# A minibinder against a Mur ligase central domain protein

The target is a Mur ligase central domain-containing protein from Bacteroidota.

Target sequence: MDKSKTVILGSGVSGIGAVKLAQKKGLDIFLSDSKNIKSETKKLLSKLEVKYEESGHTENLIKDSNEIIISPGIDLRSLIKSKPSLKKKKIISEVEFASRYTNAFIIAVTGTNGKTTTSKLIYHILKNSGFNVGLAGNIGYSFSESIVENQFDYYVLEISSFQLGSYYKF

Starting binder: SLRERFARIFREKPGADIIIFLVDAKNHKIISPIPYDGDDLDYEEILRKILEVIKRYREEEEEEKRRRRR

Structure prediction before any mutation:
């Protein structure tokens, strides 16, 4: 049987974290960025033997994928307008992808103002109280990369409202 | 939509800058959104509330587990 084909959009911290996690889980990975990928990042992708493209998103890559993981900075609405084949695809946030691979209890912090301060304070109080807790999301470390490297019982996760919408359907 | 749900929470709690969602990743369950006003945040109280919700959630999960085991 063919392996699941996973396309990761964006080559920032979130996208690279997703590459590392997906590779650890044996997924067939392709990274695509609408902009140029930084030289350091391309060296890493080559070392990991992960195929990639830059300066655009190839429509056939989208059509051949089973699942697409997006970075938090990507405007999904605009992307679908330019690439209508995405309407038929399973598209998830990096946060939703990563959550498949942890048994941790997640304290997700979002809102309009004060997310970072709240996230850091909750994390530090839990850590100083002896909890096995990680901090990830829009501050600190990619959630996916943290799961590759750690076995936390709790996560404090700073997320945007767009990430929450992709992550859980209410 | 989820964005509309966020807007409702912020409208129902005017001045709420922060929403905390507790998620059991293992069981794929969202437990509760808890909105907070930004300028008067008591982080010790917030944490006590979070831990209380987690404790109650785990007690309910253990009760459900016992009912399934005969």
């Amino acid at each position: 049987m063919d392996k699941s084909k996973t396309v990761i959009l964006g080559s920032g911290v979130s996208g690279i974290g997703a590459v590392k996690l997906a590779q650890k889980k044996g997924l067939d990975i392709f990274l695509s960025d609408s902009k140029n990928i930084k030289s350091e990042t391309k060296k890493l992708l080559s070392k990991l033997e992960v195929k990639y493209e830059e300066s655009g998103h190839t429509e056939n890559l989208i059509k051949d994928s089973n699942e697409i993981i997006i970075s938090p900075g990507i405007d999904l609405r605009s992307l679908i307008k330019s690439k209508p084949s995405l309407k038929k695809k399973k598209i998830i946030s990096e946060v939703e992808f990563a959550s498949r691979y942890t048994n941790a209890f997640i304290i997700a912090v979002t809102g309009t103002n004060g997310k970072t301060t709240t996230s850091k304070l909750i994390y530090h109080i839990l850590k100083n109280s002896g909890f096995n807790v990680g901090l990830a999301g829009n501050i600190g470390y990619s959630f996916s990369e943290s799961i590759v490297e750690n076995q936390f019982d709790y996560y404090v996760l700073e997320i945007s409202s767009f990430q929450l919408g992709s992550y859980y359907k209410f | 939509s989820l964005r509309e749900r966020f807007a409702r929470i912020f409208r129902e709690k005017p001045g709420a800058d922060i929403i905390i969602f507790l998620v059991d990743a293992k069981n794929h369950k969202i437990i509760s959104p808890i909105p907070y006003d930004g300028d008067d945040l008591d982080y010790e109280e917030i944490l006590r509330k979070i831990l209380e919700v987690i404790k109650r959630y785990r007690e309910e999960e253990e009760e459900e587990k016992r009912r399934r085991r005969r």

All structures and binding outcomes described here are computer predictions, not measurements.

## The binder's helices and first strand

Step 1 makes two replacements, L2F in the binder's first helix and F21Y in its first strand. Predicted binding is essentially unchanged from the reference, the best design so far, which here is the starting binder. Leu2 rests against target Leu164 and Phe170, whereas Phe2 finds no lasting partner. Tyr21 keeps the backbone hydrogen bond to target Ala108 and still meets Thr110 and Leu164, though it no longer packs against Ala108. Only replacements that improve on the reference are carried forward, so both are dropped.

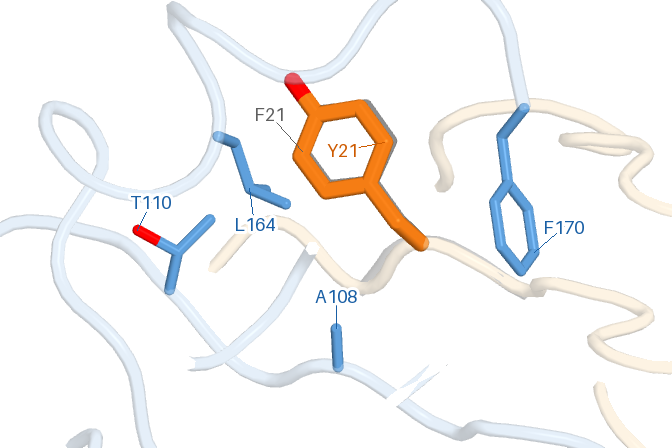
F21Y beside target Ala108, Thr110, Leu164 and Phe170, with the old side chain in gray, the new one in orange and target residues in blue. Each close-up shows one of several predicted models, with close polar atoms joined by dashes; the description keeps to bonds found in a majority of the models.

Step 2 combines R5W in the first helix with I46M in the second, and the pair is predicted to be tolerated. Neither arginine nor tryptophan at position 5 engages the target steadily. Ile46 only grazes target Ile122, while the longer methionine settles against both Thr118 and Ile122. This added packing brings no evident benefit, and the reference stands.

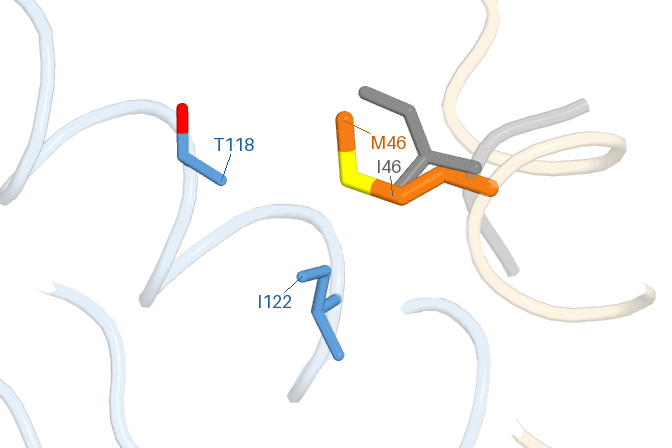
I46M with target Thr118 and Ile122.

Step 3 returns to the first strand with F21I, and computed binding goes up. Ile21 preserves the backbone bond to target Ala108 and the contact with Leu164, but gives up the ring's packing against Ala108 and Thr110. Elsewhere, binder Phe10 reaches target Leu164, and the backbone of binder Gly15 bonds to target Thr112. Beta-branched side chains suit strands, and a smaller one may let its neighbors settle in a way that neither phenylalanine nor tyrosine allows. This design becomes the reference.

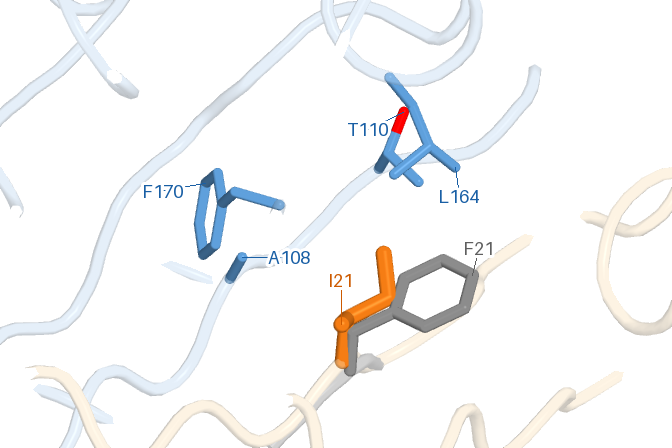
F21I among target Ala108, Thr110, Leu164 and Phe170.

In step 4, F6Y in the first helix leaves predicted binding about the same. Phe6 by now only brushes target Leu164, and Tyr6 lies against Tyr168 instead. Binder Asp17 gains contact with target Asn113, while Gly15 loses its bond to target Thr112. The gains and losses may cancel, and the replacement is not kept.

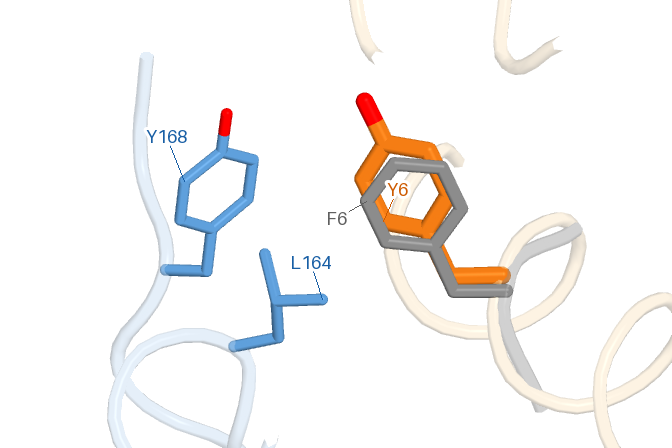
F6Y near target Leu164 and Tyr168.

## The strand pairing and its adjoining loop

Step 5 places D24F at the end of the first strand. Predicted affinity is much lower. Asp24 lies against target Phe105, but the new ring hardly reaches it. Binder Ile18 and Ile30 also lose their respective contacts with target Val109 and Phe170, although Ile54 gains one with target Tyr154. An aromatic neighbor does not guarantee stacking, and these scattered changes suggest that the bulky ring disturbs how the binder sits. Asp24 stays.

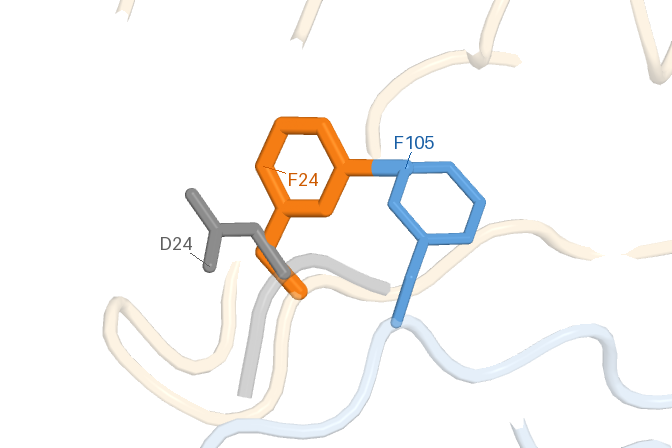
D24F next to target Phe105.

Step 6 pairs I19L in the first strand with A25V in the following loop, and comes out far behind in the prediction. Leu19 retains the backbone bond to target Thr110 and adds packing there. Ala25 fits against target Thr102 and Ile106 and makes a backbone bond with Ala104; Val25 touches Ser99 and Ile106 but loses that bond. At the strand's other end, binder Gly15 and Ala16 lose their bonds to target Thr112. The pairing seems to loosen at both ends, though neither replacement can be blamed alone. Both are discarded.

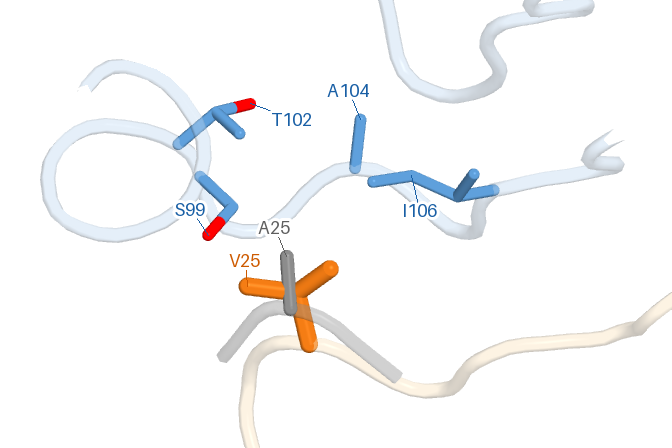
A25V with target Ser99, Thr102, Ala104 and Ile106.

Step 7 tries A25H in the same loop with I54Q in the second helix, a combination predicted to be severely damaging. His25 forms hydrogen bonds to the target backbone at Ser99, Thr102 and Ala104, yet alanine's backbone-to-backbone bond with Ala104 is gone. Gln54 stays against target Phe105 and adds a hydrogen bond to Tyr154, while binder Asp24 loses touch with Phe105. Both larger residues tried at position 25 forfeit the same backbone bond, which suggests that the loop needs a small side chain to lie close, although each came with a second replacement. The reference is retained.

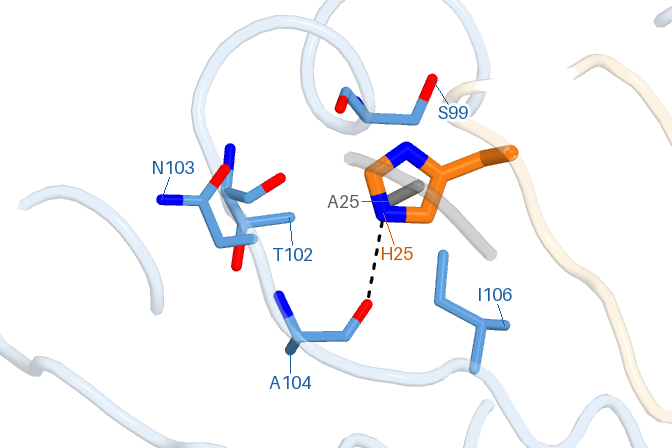
A25H amid target Ser99, Thr102, Asn103, Ala104 and Ile106.

## The helical faces

Step 8 introduces R3T and F6M into the first helix, and predicted binding is improved. Arg3 has no stable partner, whereas Thr3 hydrogen-bonds to target Ser93 and Glu96, touches Tyr167, and also bonds to Glu96 through its backbone. Met6 trades a faint contact with target Leu164 for packing against Ile159. Binder Ala7 and Arg11 now meet target Leu164 and Tyr168, respectively, while binder Gly15, Ile21 and Ile30 give up contacts. A short hydroxyl side chain plausibly anchors the start of the helix on this polar patch, but its share cannot be separated from methionine's. Both enter the reference.

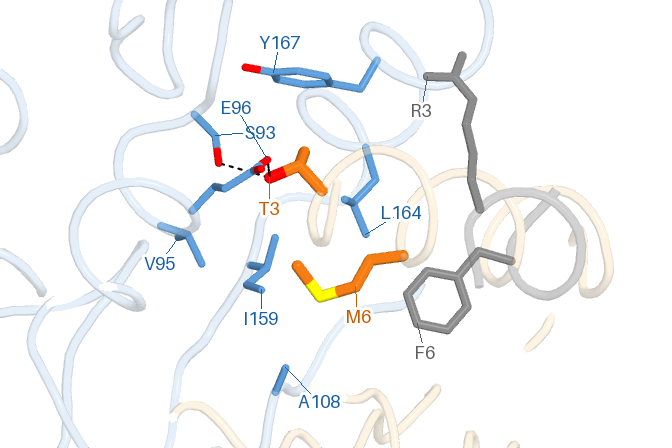
R3T and F6M, with the old binder laid onto the new pose, near target Ser93, Glu96, Ile159, Leu164 and Tyr167.

Step 9 alters the second helix with Y43K and L47M. Computed binding goes down. Tyr43 covers target Thr118 and Leu121, but Lys43 reaches only Leu121. Met47 keeps leucine's contacts with target Ile125 and Leu126 and adds Ile122. Exchanging a broad ring for a charged chain on this largely nonpolar target helix may cost more than methionine recovers, though the two are not tested apart. Neither is kept.

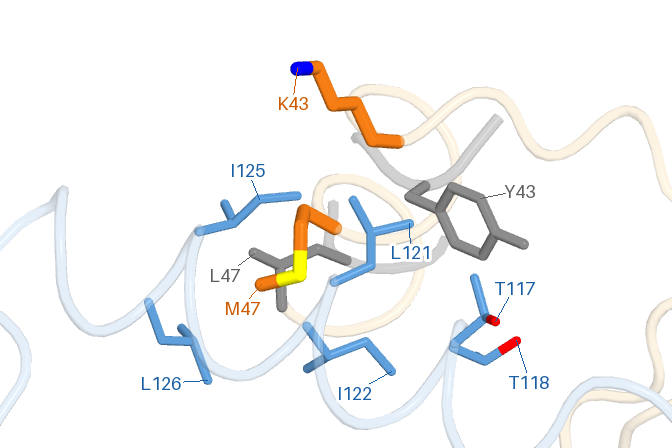
L47M and Y43K along target Thr118, Leu121, Ile122, Ile125 and Leu126.

Step 10, with E4D in the first helix and L51I in the second, is predicted to be tolerated. Glu4 has no steady contact, and Asp4 merely skims target Tyr167. Ile51 meets target Phe131 just as leucine does. These conservative replacements preserve charge and hydrophobic character, which probably explains the even result, and the reference stays.

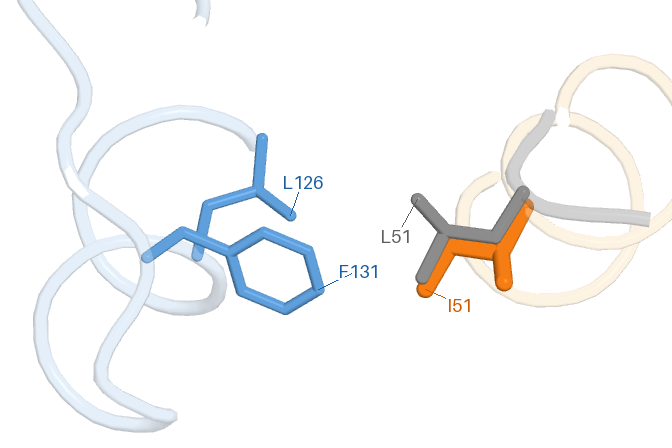
L51I beside target Leu126 and Phe131.

Step 11 shortens two side chains of the first helix through R8A and R11A, with predicted binding about unchanged. Position 8 goes from no lasting contact to a marginal one with target Tyr168, and Ala11 still leans on that ring as Arg11 does. Neither arginine's charged tip therefore seems necessary. The alanines are not adopted.

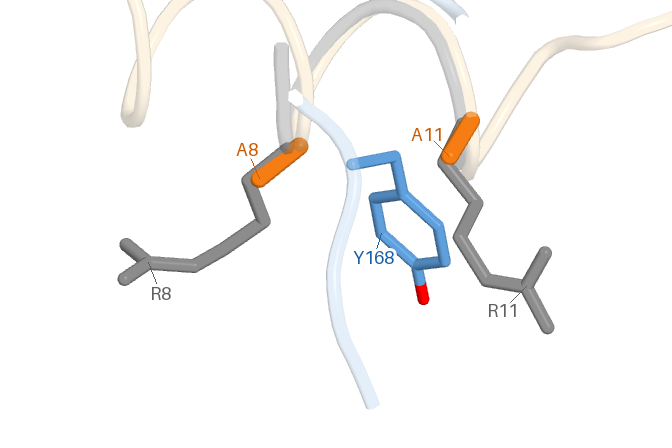
R11A and R8A with target Tyr168.

Step 12 puts a methionine in each helix, A7M and I50M, and predicted affinity is lower. Ala7 touches only target Leu164, while Met7 spreads over Gly165, Tyr167 and Tyr168 as well. Met50 adds target Ile122 to the existing contact with Ile107. The contacts alone do not explain the decline; crowding at position 7 or the cost of ordering flexible chains might contribute. Both replacements are set aside.

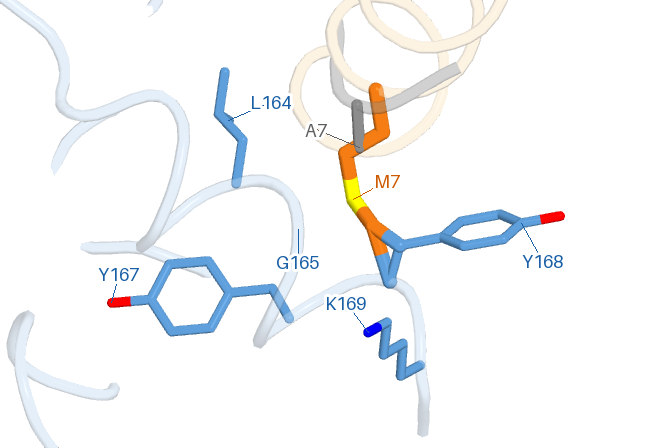
A7M near target Leu164, Gly165, Tyr167 and Tyr168.

## The strands and the helix faces beside them

Step 13 brings I19N to the first strand and H28D to the second. Predicted binding is reduced. Asn19 maintains the backbone bond to target Thr110, and Asp28 loses only histidine's glancing contact with target Arg100. Binder Arg11 and Ile18, however, part from target Tyr168 and Val109, respectively. Asparagine, like leucine in step 6, lacks isoleucine's beta branch and may support the strand less well, but neither is tested alone. The reference holds.

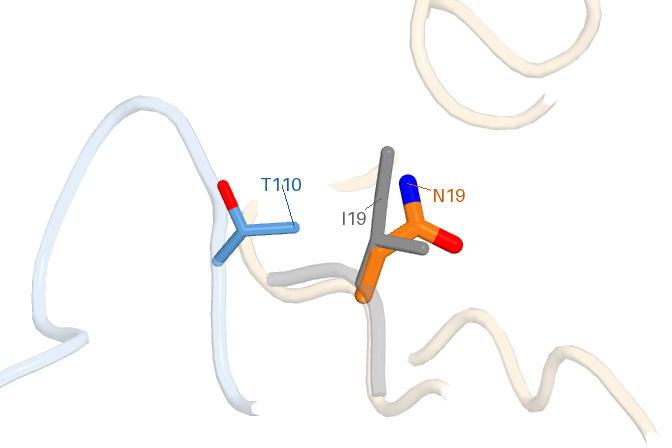
I19N opposite target Thr110.

Step 14 makes the single replacement F10Y in the first helix, and computed binding stays level. Both rings lie against target Ser161 and Leu164, with tyrosine touching Gly165 in place of Gly111. The shared ring appears to do the work, with little added by the hydroxyl. Phe10 remains.

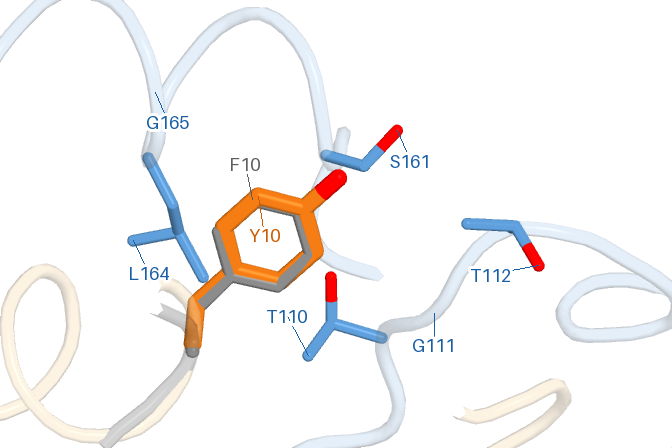
F10Y among target Gly111, Ser161, Leu164 and Gly165.

Step 15 couples A7G in the first helix with V23Y in the first strand, and comes out ahead in the prediction. Tyr23 keeps valine's backbone bond to target Ile106 and adds packing against that residue, which binder Ala25 ceases to touch. Gly7 has only light contact with target Leu164, Tyr167 and Tyr168. Meanwhile, binder Thr3 gains a bond to the backbone of target Ser93, and Met6 moves from target Ile159 to Val95 and Leu164. Removing a methyl group may let the helix reseat, and the tyrosine may cover Ile106 more fully; either could account for the gain. Both join the reference.

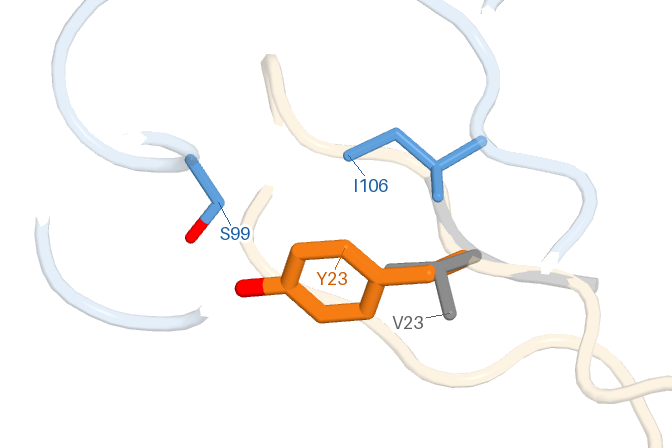
V23Y beside target Ser99 and Ile106.

With I18V and L22Q, both in the first strand, step 16 is predicted to be damaging. The shorter Val18 keeps target Gly114 and Thr118 but loses Lys115. Gln22 meets target Phe105 instead of Ile107, leucine's partner. Binder Asp24 and Arg58 also lose target Phe105, and Leu47 loses target Leu126, although Ala16 gains bonds to target Thr112. A polar amide may fit poorly in this hydrophobic cluster, and the trimming at position 18 may also matter. Neither is carried forward.

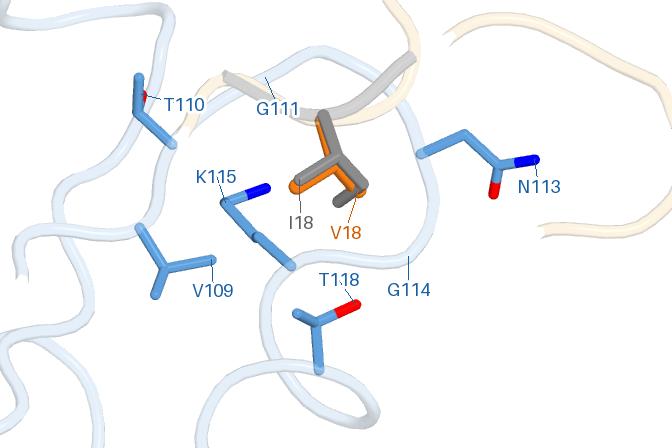
I18V with target Val109, Gly114, Lys115 and Thr118.

Step 17 revisits the helical replacements F10Y and I46M together, and predicted binding is again about unchanged. Tyr10 touches the same target residues as Phe10: Ser161, Leu164 and Gly165. Met46 exchanges a slight contact with target Ile122 for a firmer one with Thr118. As in steps 2 and 14, both positions seem to accept a similar side chain, and the reference is left as it is.

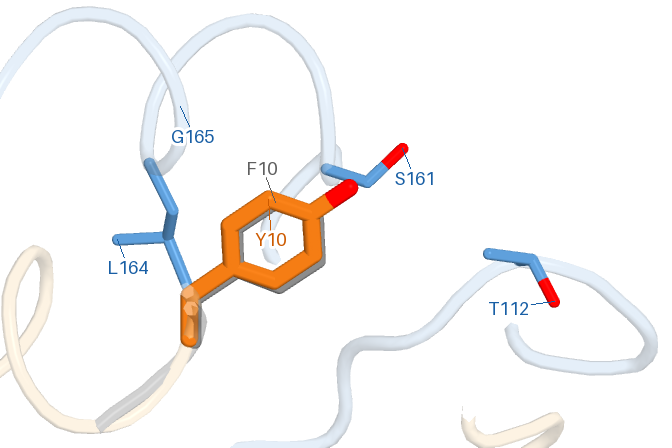
F10Y near target Thr112, Ser161, Leu164 and Gly165.

## The interface as a whole

The best design is the reference from step 15. It carries R3T, F6M, A7G, F21I and V23Y, its modelled interface is confident, and its predicted binding is greatly improved over the start.

Final binder: SLTERMGRIFREKPGADIIIILYDAKNHKIISPIPYDGDDLDYEEILRKILEVIKRYREEEEEEKRRRRR

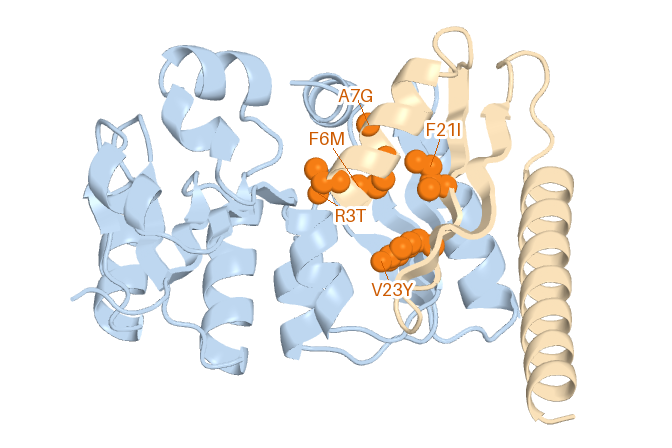
The final complex, with the target in pale blue, the binder in pale orange and the side chains that differ from the start as orange spheres.

The predictions favor a binder built around strand pairing, in which the backbones of Asp17, Ile19, Ile21, Tyr23 and Ala25 bond to target Thr112 and Asn113, Thr110, Ala108, Ile106 and Ala104, in that order. Isoleucine is preferred to an aromatic ring at position 21, and aspartate strongly preferred to phenylalanine at 24. Paired replacements suggest, less firmly, isoleucine at 18 and 19, a nonpolar residue at 22, tyrosine at 23 and a small residue at 25.

In the first helix, the favored arrangement has a short polar side chain at position 3 for target Ser93 and Glu96, methionine at 6, little bulk at 7, and an aromatic ring at 10 against target Leu164. In the second, it has Tyr43 and nonpolar residues at 47, 50, 51 and 54, covering target Leu121, Ile125, Leu126, Ile107, Phe131 and Phe105. Binder positions 4, 5, 8, 11 and 46 appear permissive.

The predictions argue against bulk at positions 24 and 25 and, more tentatively, against charged or amide side chains at 19, 22 and 43. Added contacts are no reliable guide by themselves: the favored designs keep the backbone pairing intact and fit their side chains around it.